# Nanobody mutations against V-set and immunoglobulin domain-containing protein 4

The target is V-set and immunoglobulin domain-containing protein 4: GSTGSRPILEVPESVTGPWRGDVNLPCTYDPLQGYTQVLVRWLVQRGSDPVTIFLRDSSGDHIQQAQYQGRLHVSHRVPGDVSLQLSTLEMDDRSHYTCEVTWQTPDGNQVVRDRITELRVQK

The starting nanobody, numbered sequentially along its chain: QVQLVESGGGLVQAGGSLRLSCAASGFTSSRAKLYWYRQAPGKEREWVAAIFRSGNHTEYADSVKGRFTISRDNAKNTVYLQMNSLKPEDTAVYYCYVIGPNLYWGQGTQVTVSA

This is the structural model for those sequences.
């Protein structure tokens, strides 16, 4: 792994889930001492623009799009795991998904990482 | 196919020790983040310990720090949870878990700690 670019956010290039089934979009990192997770976003690509579907901030978890209500869960209280579980897959769920994490560093600055996974849905 | 098989559970007196094993197949455990969870009767499954791929970094829930140690044997593709100074509140079914596109849980192994 990289020694100069930590924290390193890891996602697969693509995942395939079954139509009407459930899938996990992994998004993980190795925790670093002094780096505190302060924000998590998941975004979905809609045409030319990404759209936030999930936000975790100091006030809690927020599902930002109605079509994901009741179908979307992001891992909570588990070090280094912010994976998105998506249930009851629809063909319109096919897209590129961005996992974005923000940490506060020991010196009071912020570090932001994002990575993209293609979600495929198989009939 | 990813499979996880836990073993090593049993009945032990408070203050005793057990070592749990999580045998992995269908993937290389040294390239995975592996988590131990436990579930006591009537409670939700809770995270206990984690081992990460970079440099054998480990993390523990506050309730087990100093008593439990997670480790990995790459030759056997197996992750261990050494549980020392066991308490009755450690009684639970213990599961190992690997993060992937499909959620990969083991079947669980029962640990019972008598007073």
């Amino acid at each position: 792994g990289s020694t100069g670019s930590r924290p390193i956010l890891e996602v697969p290039e693509s995942v395939t889930g079954p139509w009407r089934g459930d899938v996990n979009l992994p998004c993980t990192y190795d925790p670093l001492q002094g780096y505190t997770q302060v924000l998590v976003r998941w975004l979905v690509q809609r045409g030319s623009d990404p759209v936030t579907i999930f936000l975790r901030d100091s006030s809690g978890d927020h599902i930002q799009q109605a079509q994901y209500q009741g179908r979307l869960h992001v891992s909570h209280r588990v070090p280094g795991d912010v994976s998105l579980q998506l249930s009851t897959l629809e063909m319109d769920d096919r897209s590129h998904y961005t996992c974005e994490v923000t940490w506060q560093t020991p010196d009071g600055n912020q570090v932001v990482r994002d990575r993209i996974t293609e979600l495929r849905v198989q009939k | 196919q990813v499979q996880l098989v836990e073993s090593g559970g049993g009945l032990v007196q408070a203050g005793g020790s057990l070592r749990l094993s999580c045998a992995a197949s269908g993937f290389t455990s040294s390239r995975a983040k592996l988590y131990w969870y436990r579930q006591a009767p009537g409670k939700e499954r809770e995270w206990v310990a984690a081992i990460f791929r970079s440099g054998n970094h480990t993390e523990y829930a506050d309730s087990v720090k100093g008593r439990f140690t997670i480790s990995r044997d790459n030759a056997k593709n197996t992750v261990y949870l050494q549980m020392n100074s066991l308490k009755p509140e450690d009684t639970a079914v213990y599961y190992c878990y690997v993060i992937g596109p499909n959620l990969y849980w083991g079947q669980g192994t029962q640990v019972t700690v008598s007073a």

Every structure and binding outcome described here is computed, not measured.

## CDR2 and CDR1 beside the target's loops

Step 1 is Glu59Gln in the nanobody's CDR2, where the glutamate rests against target Pro79. The variant is far less likely to bind than the starting design, by the model, and is dropped. It cannot be placed reliably on the target. Glutamine keeps the shape but removes the charge, so charge may matter here, although touching a proline does not explain why.

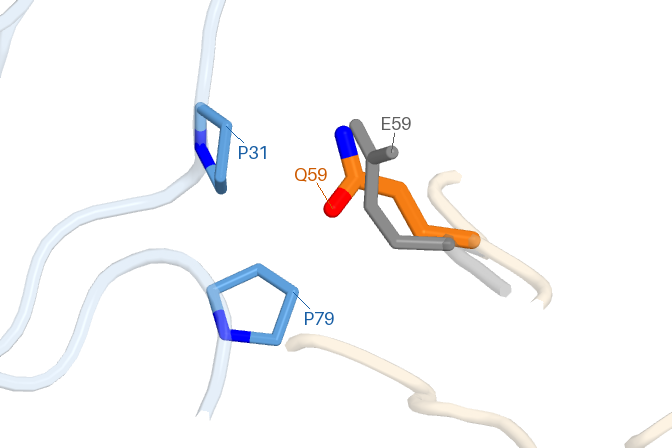
Glu59Gln near target Pro31 and Pro79, with the old side chain gray, the new one orange and target residues blue. Throughout, dashed lines are the polar contacts of just the one model drawn; the description keeps to bonds found in a majority of the models.

Step 2 is Lys33Ile in CDR1. The lysine forms salt bridges with target Glu10 and Asp30, hydrogen-bonds to Thr28 and lies along Thr28, Tyr29 and Asp30. This design is predicted to bind better and becomes the current lead. Isoleucine touches only Thr28, while binder Pro101 leaves target Val15. Binder Arg53 moves its salt bridge from Glu10 to Asp30 and gains a hydrogen bond to Thr28, suggesting that it can take over the lysine's polar role.

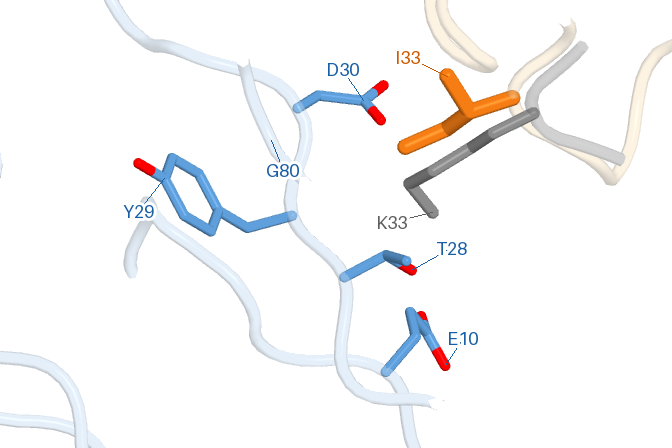
Lys33Ile with target Glu10, Thr28, Tyr29, Asp30 and Gly80.

## CDR3 and the target strand at Asn24

Step 3 is Ser54Trp/Gly100Ser/Pro101Gly. In CDR2, Ser54 hydrogen-bonds to target Asp30, and in CDR3 the backbones of Gly100 and Pro101 bond to target Asn24. Predicted binding is worse, and the current lead stays. Trp54 keeps a bond to Asp30 and reaches target Arg6, but the Asn24 bonds disappear and Gly101 only grazes target Pro12. Binder Arg53 also lets go of target Glu10 and its Thr28 bond. Replacing rigid proline with glycine may loosen CDR3, though no mutation is isolated.

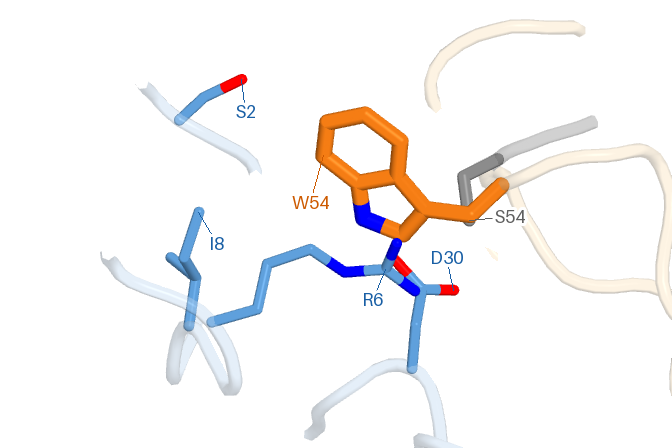
Ser54Trp with target Ser2, Arg6, Ile8 and Asp30.

Step 4 is Ile33Met/Gly100Thr/Asn102Asp. Ile33 touches target Thr28, Gly100 bonds through its backbone to target Asn24, and Asn102 has no lasting partner. By the model, this combination is more likely to bind, and it becomes the current lead. Met33 adds target Gly80, Thr100 preserves the Asn24 bond, and Asp102 stays free. Binder Pro101 now meets target Val15 and Pro26. Fuller packing is a plausible cause, but the credit cannot be divided among the mutations.

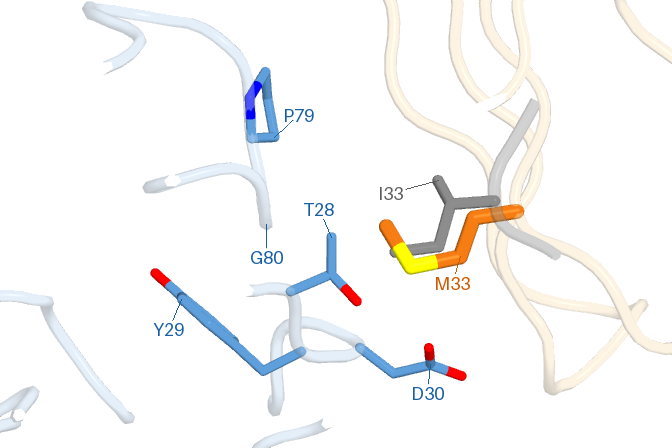
Ile33Met with target Thr28, Tyr29, Asp30, Pro79 and Gly80.

Step 5 is Leu103Tyr. This CDR3 leucine lies across target strand residues Asp22, Val23, Asn24 and Gln85. The variant is predicted to bind far worse and is set aside. No dependable binding mode emerges, perhaps because a large, flat ring fits poorly where leucine sits.

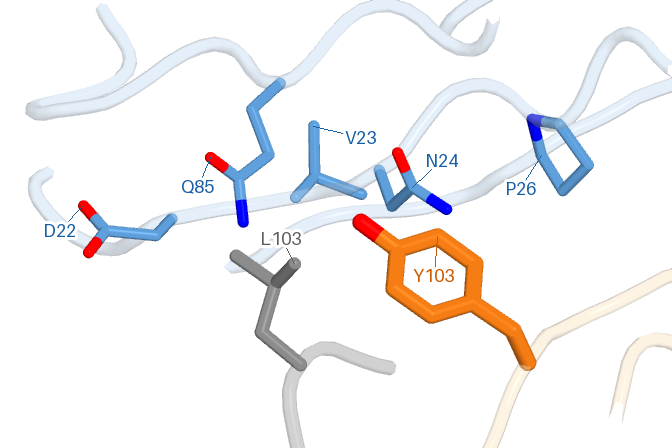
Leu103Tyr, laid onto the earlier design's pose, with target Asp22, Val23, Asn24, Pro26 and Gln85.

Step 6, Leu103Glu, puts a charge in place of the same strand-covering leucine. Binding is far less likely, by the model, so leucine remains. Glutamate touches only target Asn24. Binder Thr100 and Pro101 lose their backbone bonds to that residue, and Pro101 slides from target Val15 toward Pro12. Although binder Ser54 gains a bond to target Asp30, CDR3 seems to need the leucine to hold it in register.

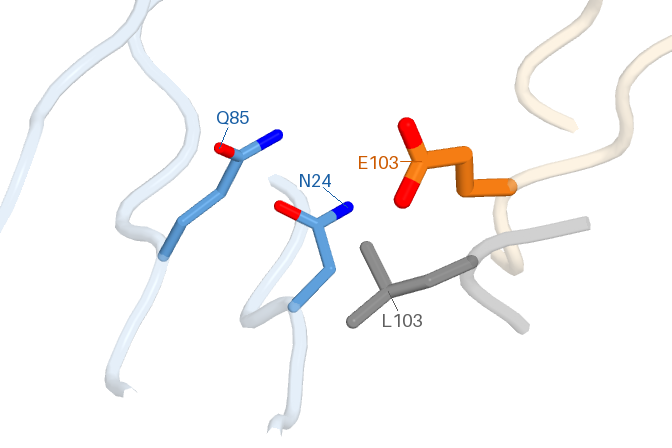
Leu103Glu with target Asn24 and Gln85, the old binder laid onto the new pose.

## Side chains facing Asp30, Pro31 and the strands

Step 7 is Arg53His in CDR2. The arginine touches target Glu10, hydrogen-bonds to Thr28, and holds Asp30 through a salt bridge and a backbone bond. Predicted binding is far worse, and the mutation is rejected. Histidine still touches Asp30 and keeps the backbone bond, but the rest is lost, and binder Met33 leaves target Gly80. Short and mostly uncharged, histidine probably cannot serve this acidic patch.

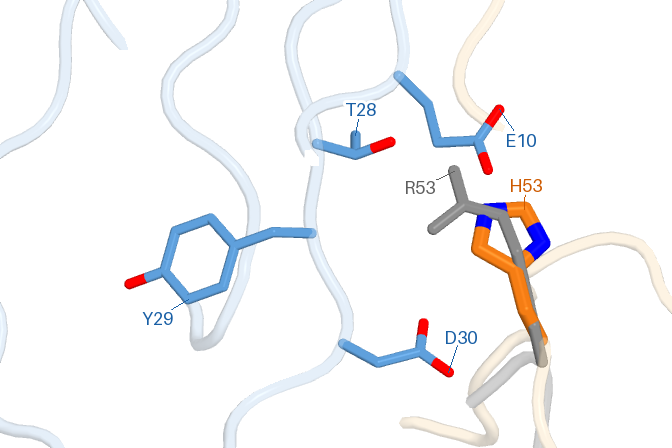
Arg53His with target Glu10, Thr28, Tyr29 and Asp30.

Step 8, Leu103Val, shortens the side chain spanning target Asp22 to Asn24 and Gln85. The model makes this variant far less likely to bind than the current lead, which stands. Its position on the target is uncertain. Since valine is also hydrophobic, the tyrosine, glutamate and valine results together suggest that leucine's particular length and shape matter.

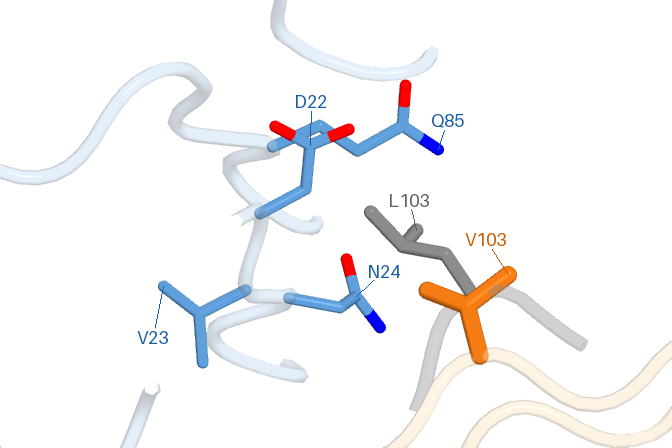
Leu103Val with target Asp22, Val23, Asn24 and Gln85.

Step 9 is Phe52Asp in CDR2, where the ring sits against target Asp30, Pro31 and Pro79. The variant is predicted to bind far worse and is discarded. No trustworthy complex results. Aromatic rings stack well against prolines, and aspartate probably forfeits that fit while bringing negative charge near Asp30.

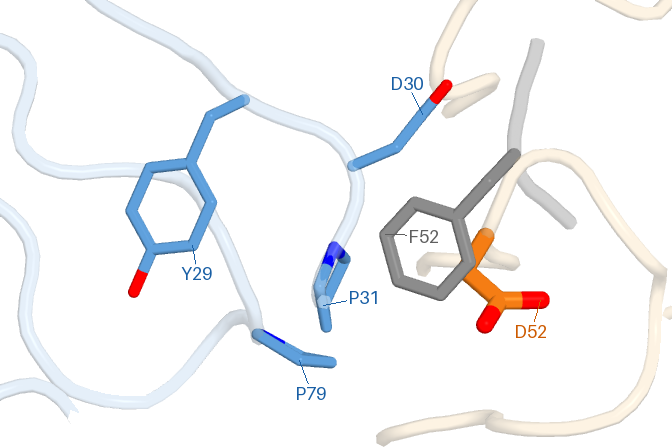
Phe52Asp with target Tyr29, Asp30, Pro31 and Pro79.

Step 10 is Phe52Val/Arg53Asp/Ile99Asn. Phe52 covers target Pro31 and Pro79, Arg53 pairs with target Asp30, and Ile99 in CDR3 rests on target Pro26, Thr28 and Asp81. The design is far less likely to bind, by the model, and is not kept. Val52 hardly reaches Asp30, and Asp53 sets a like charge beside it. Asn99 hydrogen-bonds to target Asn24, Asp81 and Ser83. Binder Arg31 gains a salt bridge to target Glu10 and binder Tyr35 trades its Pro79 bond for one to Asp81, while binder His57 loses its bond to target Pro31. The new polar contacts apparently cannot offset the lost packing and the repulsion, though the mutations cannot be weighed separately.

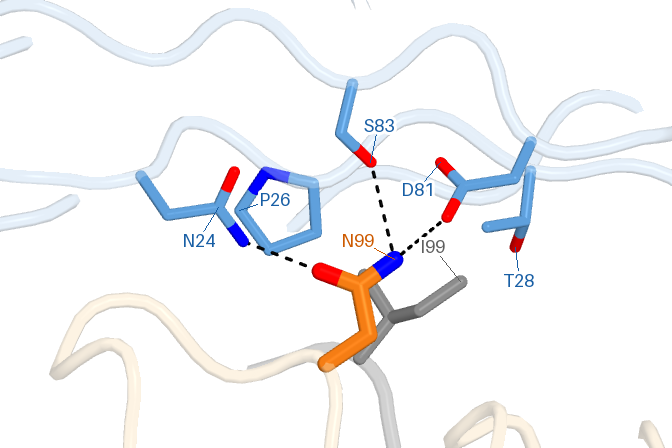
Ile99Asn with target Asn24, Pro26, Thr28, Asp81 and Ser83.

Step 11 is Phe52Trp/Pro101Met/Leu103Lys. Phe52 contacts target Asp30, Pro31 and Pro79, Pro101 touches target Val15 and Pro26 and bonds to the Asn24 backbone, and Leu103 covers the strands. The prediction is for far worse binding, leaving the current lead in place. The model finds no convincing arrangement. A larger ring, a looser backbone or the new charge could each be responsible.

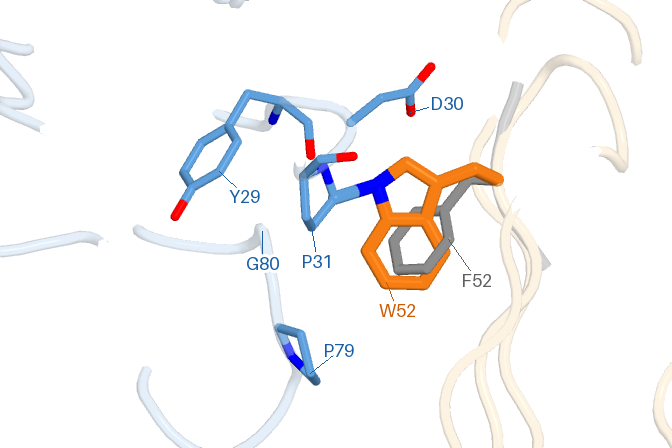
Phe52Trp with target Tyr29, Asp30, Pro31, Pro79 and Gly80.

Step 12, Ile99Leu, swaps the residue lying on target Pro26, Thr28 and Asp81 for its isomer. This variant is far less likely to bind, by the model, so isoleucine stays. The nanobody cannot be positioned with any certainty. Isoleucine branches closer to the backbone, which may both suit this surface and steady CDR3.

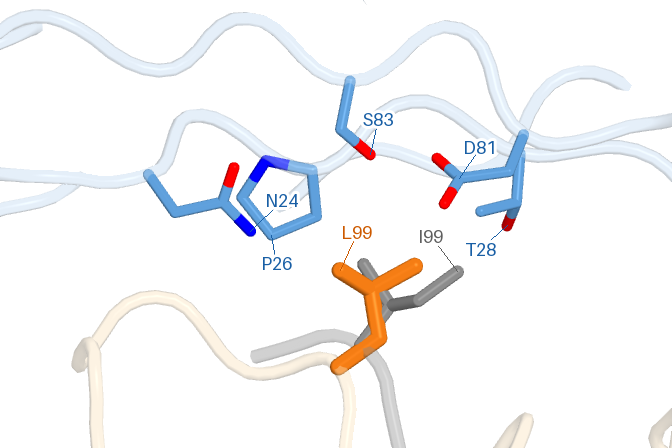
Ile99Leu with target Asn24, Pro26, Thr28, Asp81 and Ser83.

## Around the Pro31 and Pro79 loops

Step 13 is His57Arg in CDR2. The histidine leans on target Pro31 and hydrogen-bonds to its backbone. The variant is predicted to bind worse and is not carried forward. Arginine keeps the bond but loses the packing. Farther away, binder Ile99, Thr100 and Pro101 lose contacts with target Pro26, Asn24 and Val15, respectively, while binder Tyr97 gains target Asp81 and Leu103 gains Pro26. The histidine ring may help seat the whole nanobody.

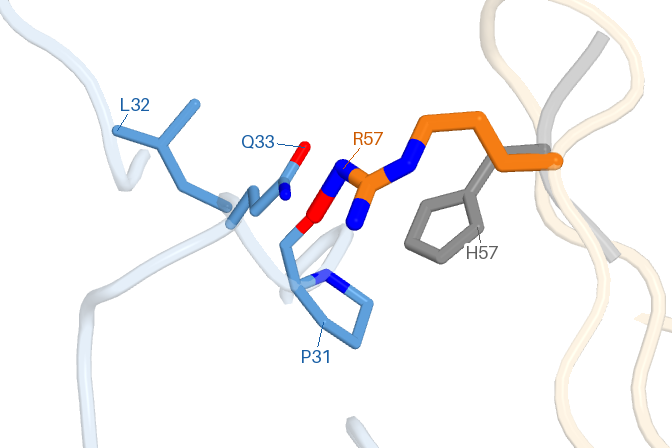
His57Arg with target Pro31, Leu32 and Gln33.

Step 14, Phe52Tyr, adds a hydroxyl to the ring touching target Asp30, Pro31 and Pro79. Predicted binding is far worse, and phenylalanine is retained. Tyrosine keeps all those contacts and adds a hydrogen bond to the Pro79 backbone, so the contacts do not explain the result. One possibility is that burying the hydroxyl costs more than its bond returns.

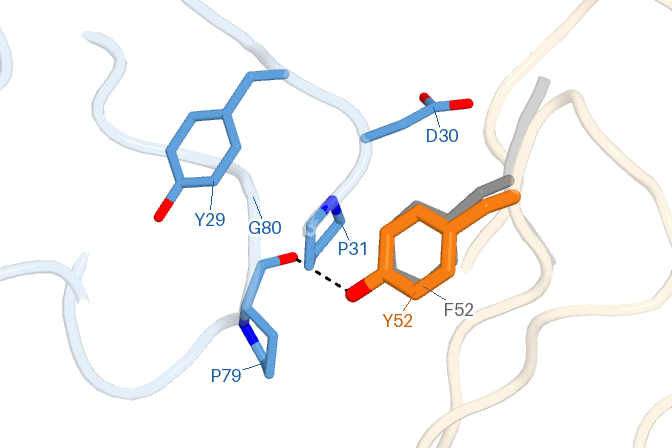
Phe52Tyr with target Tyr29, Asp30, Pro31, Pro79 and Gly80.

Step 15 is Ser29Val in CDR1, where the serine makes no consistent contact with the target. By the model, the variant is more likely to bind, and it becomes the current lead. Valine does not engage the target either, but binder Ser54 gains a hydrogen bond to target Asp30. The effect is presumably indirect, perhaps through the shape of the neighboring binder loops.

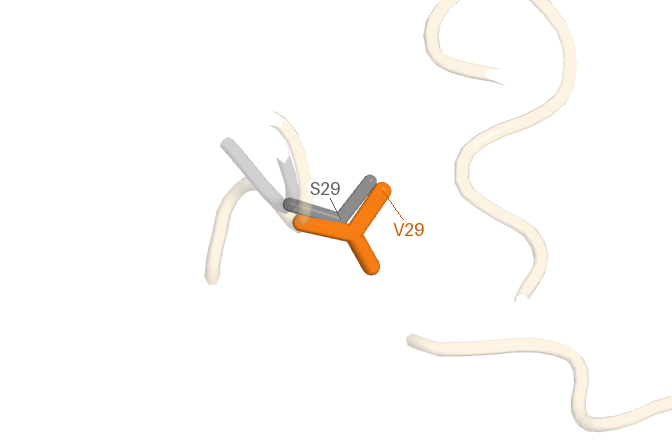
Ser29Val, with no target residue close enough to be drawn.

Step 16 is Phe52Tyr/Arg53Tyr/Glu59Leu. Phe52 and Glu59 both touch target Pro79, and Arg53 engages target Glu10, Thr28 and Asp30. The combination is predicted to bind far worse and is dropped. It yields no reliable placement. Phe52Tyr alone was already unfavorable, and removing arginine's charge may add to the cost.

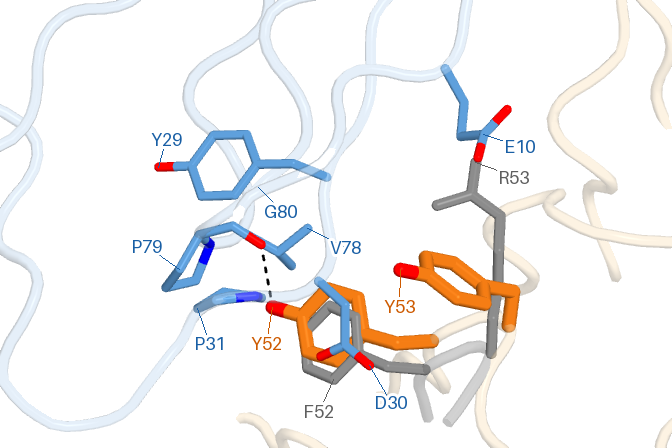
Phe52Tyr/Arg53Tyr with target Glu10, Tyr29, Asp30, Pro31, Val78, Pro79 and Gly80.

## What the target wants from a binder

The best design comes from step 15 and differs from the start by Ser29Val/Lys33Met/Gly100Thr/Asn102Asp. It is predicted to bind far better than the start, with a confidently modelled interface.

Its sequence: QVQLVESGGGLVQAGGSLRLSCAASGFTVSRAMLYWYRQAPGKEREWVAAIFRSGNHTEYADSVKGRFTISRDNAKNTVYLQMNSLKPEDTAVYYCYVITPDLYWGQGTQVTVSA

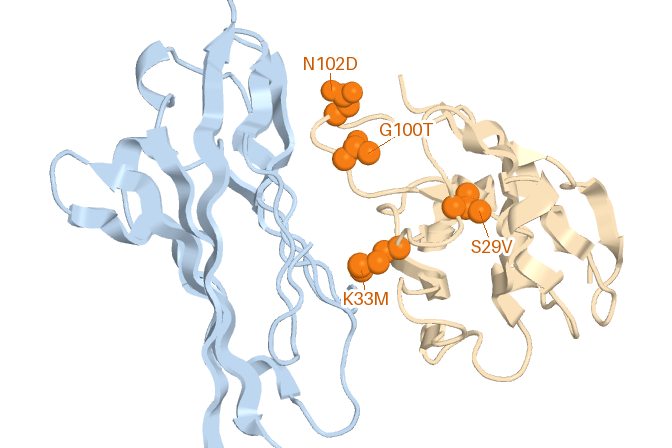
The final complex, with the target pale blue, the binder pale orange and side chains that differ from the start as orange spheres.

At the target's loops, the predictions favor rings against the prolines: binder Phe52 on Pro31 and Pro79, and His57 on Pro31. Binder Glu59 is preferred beside Pro79. Binder Tyr35, Tyr37 and Trp47 surround target Val78, though they were never varied. The patch at target Glu10, Thr28 and Asp30 suits a long, positive Arg53, supported by Ser54, with a hydrophobic residue at binder position 33. Valine is favored at binder position 29, away from direct contact.

Along the target's strands, the predictions favor backbone bonds from binder Thr100 and Pro101 to Asn24, flanked by precisely shaped hydrophobic side chains: Ile99 over target Pro26 and Leu103 over target Val23, Asn24 and Gln85.

They argue against negative charge facing target Asp30, against disturbing the Asn24 bonds, and against trading close packing for extra hydrogen bonds. Even conservative swaps at binder positions 52, 59, 99 and 103 are predicted to bind far worse.